# Antibody variants against an ATP synthase delta/epsilon domain

An arginine stands out at this site, a positive charge among glutamates and aromatic side chains on a surface built mostly of strands. The target is the ATP synthase F1 complex delta/epsilon subunit N-terminal domain-containing protein from the Parcubacteria group, and the binder is an antibody Fv. All structures and binding effects here come from computation rather than measurement.

Target sequence: MYLHIYTLAKPVFFEEAQSVRLKTAVGELTILDNHRPLIAPVEKGTITVVDKRGKESTFETEGGTLEVRAGNEVNILAG

Starting Fv: VH: EVQLVESGGGLVQPGGSLRLSCAASGYTILDYDTHWVRQAPGKGLEWVARVIVSEGIESYNQKFKGRFTLSVDNSKNTAYLQMNSLRAEDTAVYYCARYKPHWWGQGTLVTVSS VL: DIQMTQSPSSLSASVGDRVTITCRSSQSLLYGGFFNELHWYQQKPGKAPKLLIYTASVLLSGVPSRFSGSGSGTDFTLTISSLQPEDFATYFCSQSYSDKITFGQGTKVEIK

Predicted starting complex, target first:
Amino acid sequence: MYLHIYTLAKPVFFEEAQSVRLKTAVGELTILDNHRPLIAPVEKGTITVVDKRGKESTFETEGGTLEVRAGNEVNILAG
Amino acid sequence: EVQLVESGGGLVQPGGSLRLSCAASGYTILDYDTHWVRQAPGKGLEWVARVIVSEGIESYNQKFKGRFTLSVDNSKNTAYLQMNSLRAEDTAVYYCARYKPHWWGQGTLVTVSS
Amino acid sequence: DIQMTQSPSSLSASVGDRVTITCRSSQSLLYGGFFNELHWYQQKPGKAPKLLIYTASVLLSGVPSRFSGSGSGTDFTLTISSLQPEDFATYFCSQSYSDKITFGQGTKVEIK
């Protein structure tokens, strides 16, 4: 999937990923390829990304917005 | 790693037809969007069409009014652009690309001339 | 359709100069209040376009830091802070706000 993670100050991840795991108001979600469209609030916590090579990266956030778009694109505005 | 290779360009007479191929490697074409963009000699870029196979979505530039049709063969990891009723003004390099577009092929030249 | 207008159509500059190219859209490209669906491409003669800047301001990996993008809504700017010989190219903006992508007419940058 195309994964884009922004903060208000700068982009922090702009690559393809296998998965992203994050905390939302309805629980912890793991987003994989071709996840159905949704928009959800992101809660304070750790965003965990696995890239196409299988490398894990983590990003801390105070909250934000998750958007899953058609065309295998995932956008996260993190605070 | 991600590559797109166009083929099927060539010389064709006005009113003729041609099918372009976009062979993808390094990813599964079913999982991503595929665009066609063209560029006439010495001119700018013009978006032609887009398919998102997993969503069943096809979008066309209205300028081509049903003359051009998209298709995809998942078993060959290849997208196609069928071009019918070709005109001299369709002479251009045709690129396939994915993601807004981010990755581009090298292009294939279509020349429509008597 | 969303019309994209670039300025200037062409320019000549010397190595080391600061170069600025503008792009204006016929409607706002600000999606959801936080993403500008505006992208910048570089195209060298005989080559396919190359994406430089995504969502108005994000440089792709491997793009030199002398390139920057700014703007929001309808008015956007690509800046090359210190022009290099390899920056001779045509630059395009594009929008992905609608399902029907459109491009600016291009700006040709020539090195003196």

HC and LC mark heavy- and light-chain residues, numbered sequentially along each chain, and unprefixed residues are the target's. The arginine, R69, forms a salt bridge with LC E37. The light chain also covers Y6, F14, E67 and L77, while the heavy chain meets Y2, E16 and E73. Each variant is built on, and compared with, the working design, the best so far.

## 1. LC Y31→H

LC Y31, in CDR-L1, hydrogen-bonds to E67 and packs against E67 and R69. With histidine there, the variant ranks higher and becomes the working design.

Histidine keeps the same contacts, while HC Y99 loses its packing on E73 and LC T55 its packing on Y6. The smaller ring may fit better beside the charged pair, but the contacts do not explain the gain.

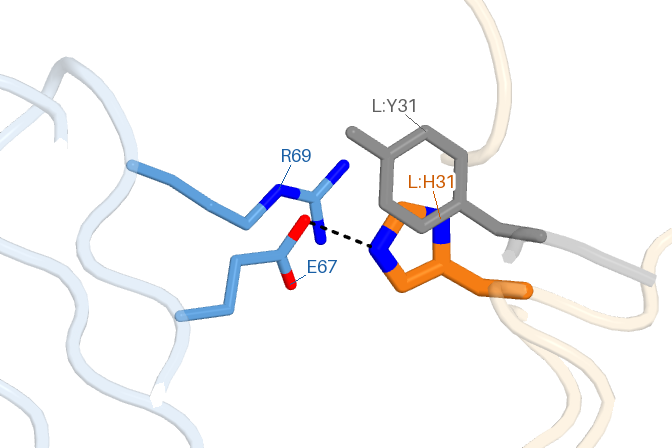
LC Y31→H beside E67 and R69, with the old side chain gray, the new one orange and target residues blue. Each close-up shows one of several predicted models, with close polar atoms joined by dashes; the text follows the consensus of the predictions, so the two can differ.

## 2. LC F34→P and LC F35→V

In CDR-L1, LC F34 rests on Y6 and L77, and LC F35 on Y6 and N75. The variant ranks lower and is set aside.

Proline keeps its predecessor's partners and adds L8, but valine no longer reaches N75. Smaller side chains may cover these strands less well, or proline may strain the loop.

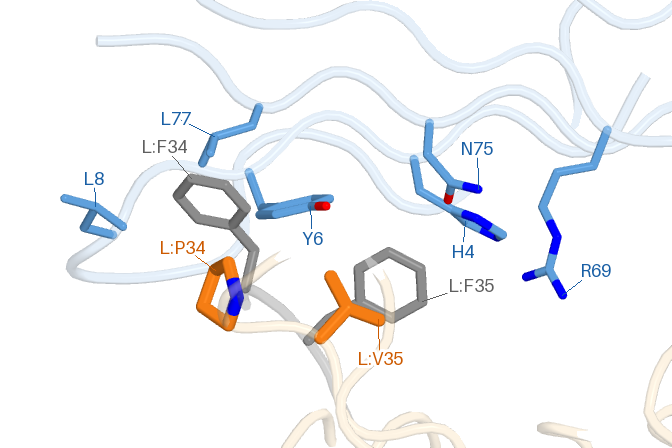
LC F34→P and LC F35→V with H4, Y6, L8, R69, N75 and L77.

## 3. HC Y99→R

HC Y99, in CDR-H3, lies against Y2. Arginine leaves the ranking about level, and the tyrosine stays.

The new side chain forms a salt bridge with E73 but also approaches R69. Attraction and repulsion may roughly cancel.

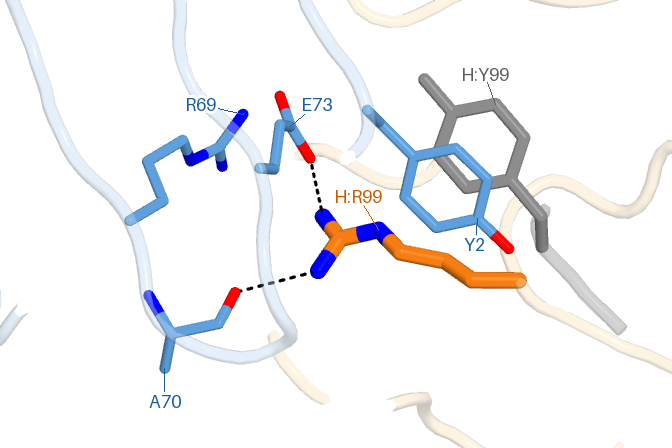
HC Y99→R with Y2, R69, A70 and E73.

## 4. LC H31→Y and LC E37→P

LC H31 hydrogen-bonds to E67 and touches R69, which pairs with LC E37. By the model, this variant is far less likely to bind, and it is dropped.

No reliable pose emerges. Proline removes the charge facing R69 and could distort the end of CDR-L1, though the return to tyrosine may share the cost.

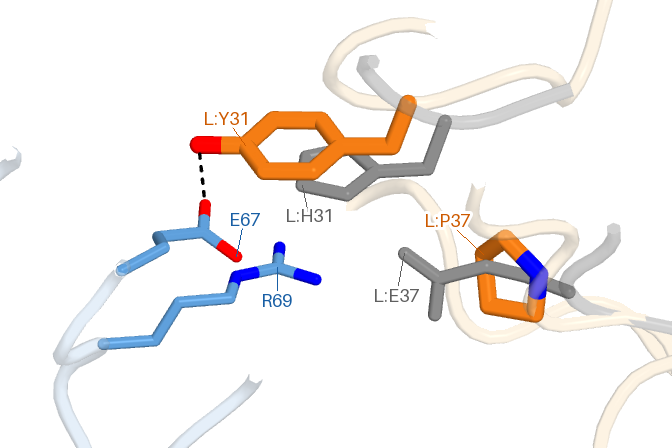
LC H31→Y and LC E37→P with E67 and R69.

## 5. LC F34→G and LC E37→S

LC F34 covers Y6 and L77, and LC E37 supplies the salt bridge to R69. The variant ranks far lower, so neither mutation is kept.

The model cannot settle on a complex. Losing both a hydrophobic ring and a charge pair plausibly leaves CDR-L1 with too little to hold.

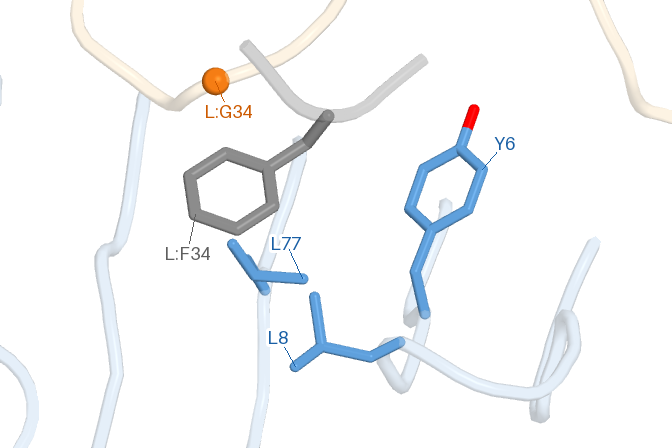
LC F34→G with Y6, L8 and L77.

## 6. HC I57→L and HC Y99→F

HC I57, in CDR-H2, only grazes A70, while HC Y99 packs against Y2. Together the mutations rank lower and are discarded.

Neither new residue holds a lasting contact. HC Y32 and HC R98 also let go of Y2, although HC P101 moves onto it. This rearrangement may account for the decline, but it cannot be assigned to either mutation.

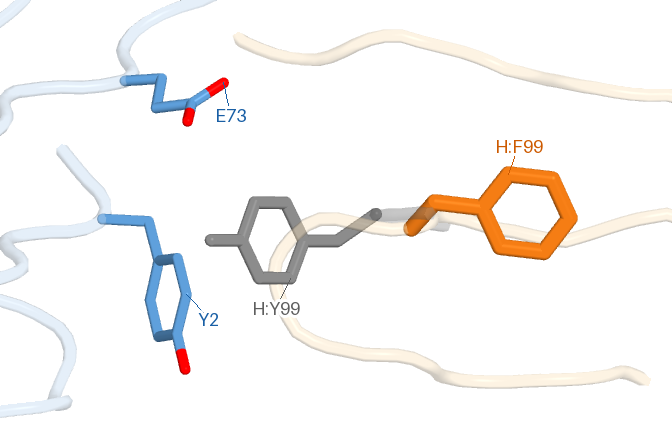
HC Y99→F with Y2 and E73.

## 7. HC R98→V and LC F34→T

HC R98, in CDR-H3, packs against and hydrogen-bonds to Y2 and forms a salt bridge with E16. LC F34 sits on Y6 and L77. The model finds the variant far less likely to bind, and the working design stands.

Its placement on the target is uncertain. Short, branched side chains replace large ones in both chains, perhaps loosening two parts of the interface at once.

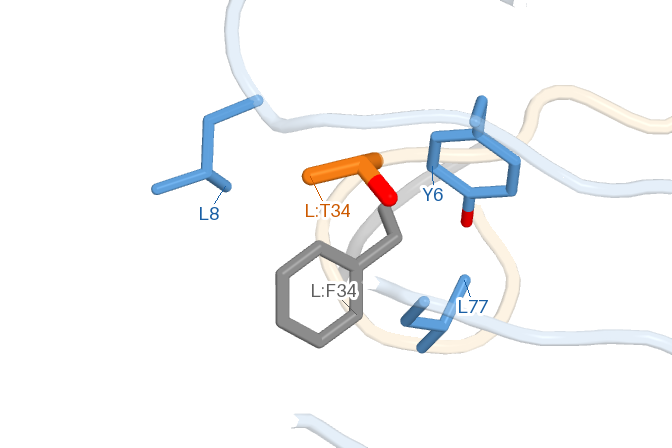
LC F34→T with Y6, L8 and L77, the variant overlaid on the earlier design's pose.

## 8. HC W103→Y

HC W103, at the end of CDR-H3, leans on Y2. The rank barely moves with tyrosine, so tryptophan remains.

Tyrosine trades that packing for a hydrogen bond to E16, apparently an even exchange.

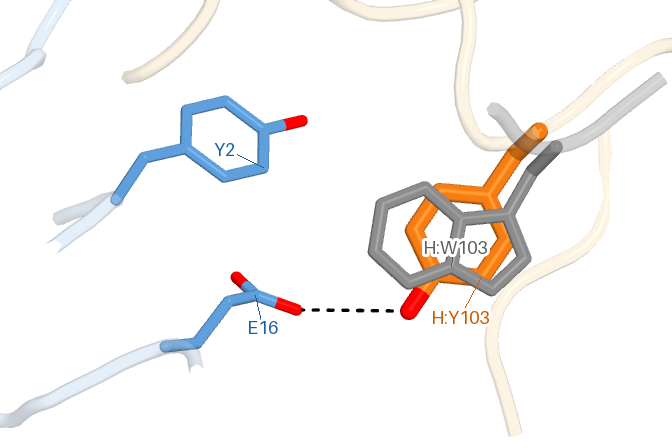
HC W103→Y with Y2 and E16.

## 9. HC P101→L and LC F35→Y

HC P101, in CDR-H3, has no stable contact with the target, and LC F35 packs against Y6 and N75. This variant is more likely to bind, by the model, and both mutations enter the working design.

LC Y35 keeps the packing and adds hydrogen bonds to E67, R69 and N75, while HC L101 stays clear of the target. A hydroxyl among these polar side chains is the likelier explanation, though leucine could act through the shape of its loop.

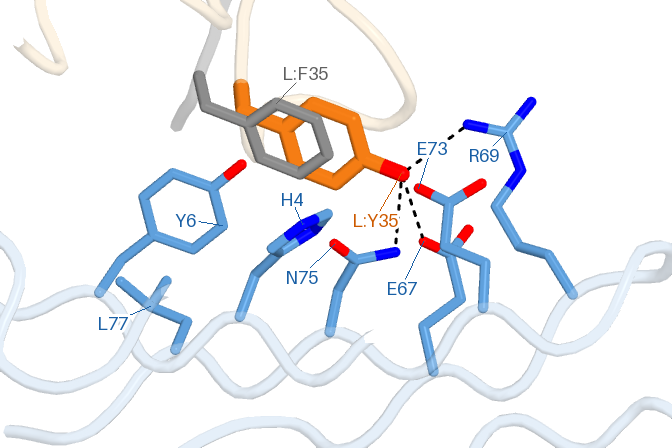
LC F35→Y with H4, Y6, E67, R69, E73, N75 and L77.

## 10. LC Y35→F and LC T55→V

LC Y35 hydrogen-bonds to E67, R69 and N75. LC T55, in CDR-L2, packs against and hydrogen-bonds to Y6. The variant falls to a lower rank and is not carried forward.

Both replacements keep the packing but lose the hydrogen bonds. The hydroxyls therefore seem useful, although their separate contributions are unknown.

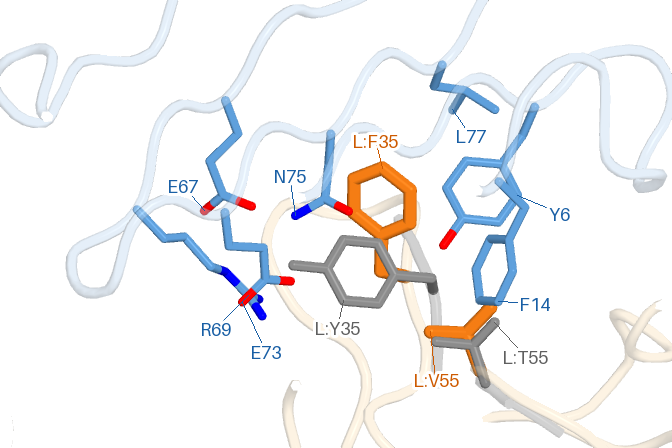
LC Y35→F and LC T55→V with Y6, F14, E67, R69, E73, N75 and L77.

## 11. LC F34→L

LC F34 now spans Y6, T65, N75, I76 and L77. Leucine ranks lower, and phenylalanine stays.

Leucine reaches only T65 and L77, and neighbouring LC Y35 slips off Y6. This single mutation suggests that hydrophobicity alone is not enough and that a broad, flat ring suits these strands better.

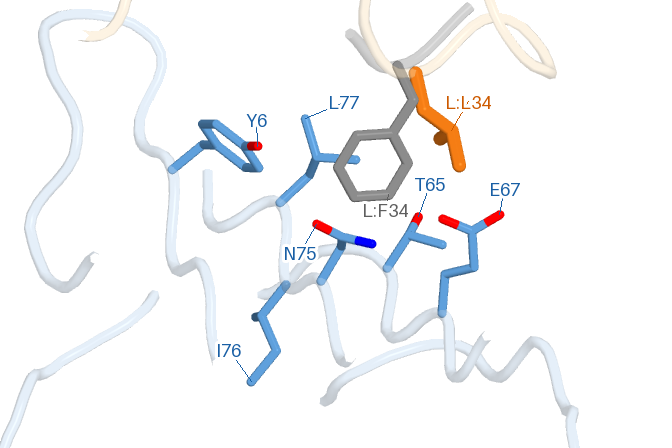
LC F34→L with Y6, T65, E67, N75, I76 and L77.

## 12. HC Y99→R

In the current working design, HC Y99 packs against Y2, H4 and E73. Arginine again ranks about the same and is not adopted.

This time it makes no persistent contact. A level result with or without the E73 salt bridge suggests that this position contributes little.

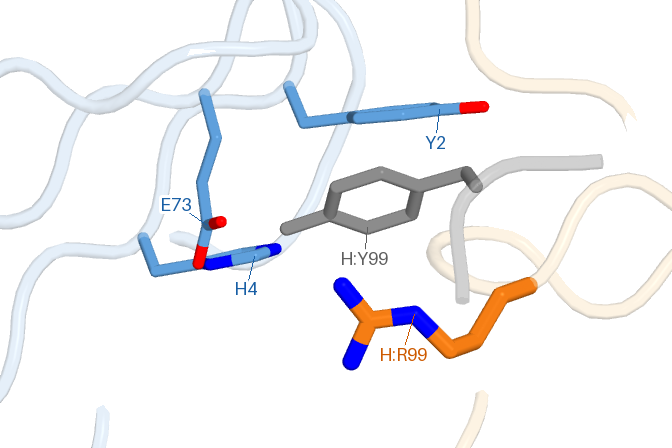
HC Y99→R with Y2, H4 and E73.

## 13. LC H31→Y and LC V58→I

LC H31 hydrogen-bonds to E67, and LC V58, in CDR-L2, rests on P11 and F14. The variant ranks far lower and is abandoned.

Tyrosine keeps the hydrogen bond and packs on E67, and isoleucine adds Y6, while LC F34 loses Y6, N75 and I76. The larger side chains may shift the light chain, but the contacts do not explain so large a fall.

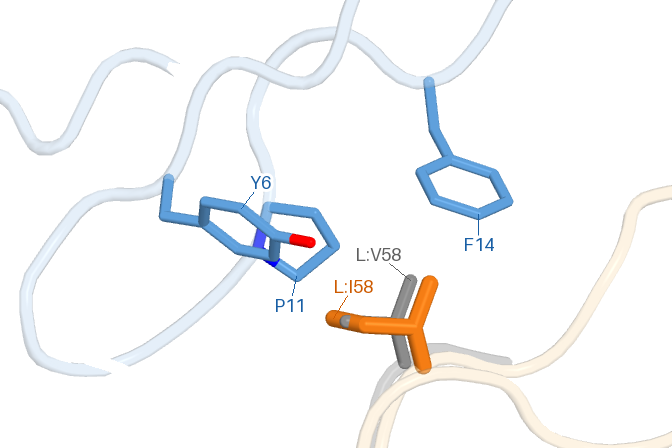
LC V58→I with Y6, P11 and F14.

## 14. HC R98→Y

HC R98 forms a salt bridge with E16. By the model, tyrosine makes binding about as likely as before, and arginine is retained.

Tyrosine hydrogen-bonds to Y2 instead, and HC K100 gains packing on E73. The salt bridge thus appears replaceable, at least by a large polar side chain.

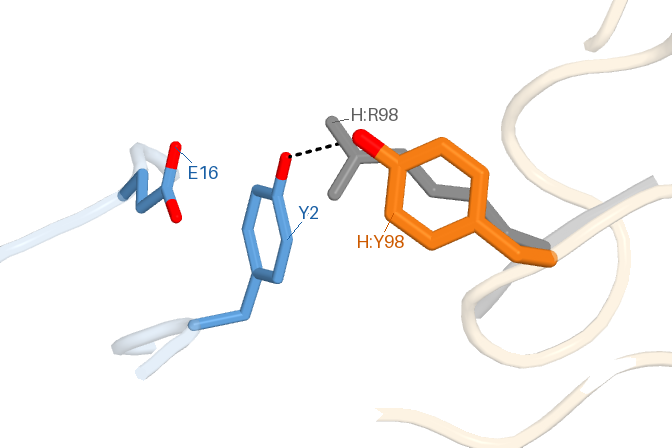
HC R98→Y with Y2 and E16.

## 15. HC H102→K and LC G32→K

Neither HC H102, in CDR-H3, nor LC G32, in CDR-L1, makes regular contact with the target. The variant ranks higher and becomes the working design.

LC K32 packs against I39, while HC K102 just brushes F14. LC F34 gains E67 and leaves Y6, N75 and I76. The added packing or the extra positive charge near a glutamate-rich surface may help, but neither lysine forms a salt bridge or is tested alone.

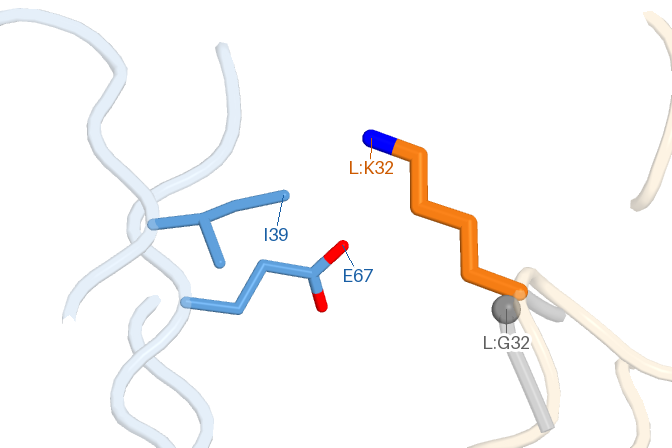
LC G32→K with I39 and E67.

## What the target wants

The best design carries LC Y31→H, LC G32→K, LC F35→Y, HC P101→L and HC H102→K. It ranks far higher than the start, and its predicted interface is moderately confident.

Final Fv: VH: EVQLVESGGGLVQPGGSLRLSCAASGYTILDYDTHWVRQAPGKGLEWVARVIVSEGIESYNQKFKGRFTLSVDNSKNTAYLQMNSLRAEDTAVYYCARYKLKWWGQGTLVTVSS VL: DIQMTQSPSSLSASVGDRVTITCRSSQSLLHKGFYNELHWYQQKPGKAPKLLIYTASVLLSGVPSRFSGSGSGTDFTLTISSLQPEDFATYFCSQSYSDKITFGQGTKVEIK

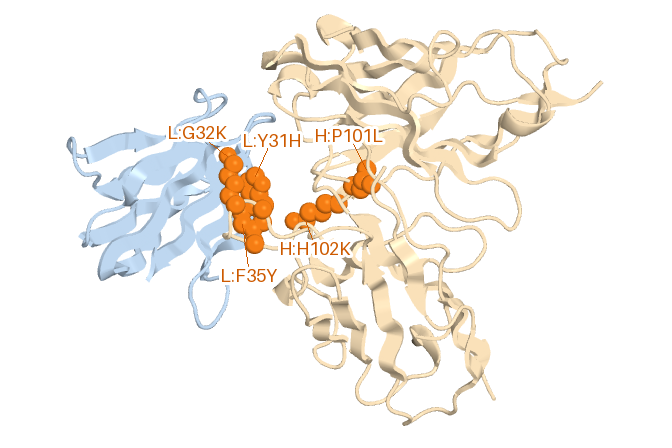
The final complex, with the target pale blue, the binder pale orange and side chains that differ from the start as orange spheres.

The predictions favor a CDR-L1 that matches the strands around E67 and R69. Single mutations support histidine over tyrosine at LC 31 and phenylalanine over leucine at LC 34. Paired mutations point to tyrosine at LC 35 for hydrogen bonds to E67, R69 and N75, glutamate at LC 37 opposite R69, and threonine at LC 55 beside Y6. The lysines at LC 32 and HC 102 are favored together.

The heavy chain appears more tolerant around Y2 and E16, accepting arginine or tyrosine at HC 98 and HC 99, and tryptophan or tyrosine at HC 103. HC D31, HC Y32 and HC K100 also make polar contacts but remain untested.

The predictions argue against shrinking LC F34, replacing the acidic LC E37, removing the LC Y35 and LC T55 hydroxyls together, or enlarging LC H31 and LC V58 together.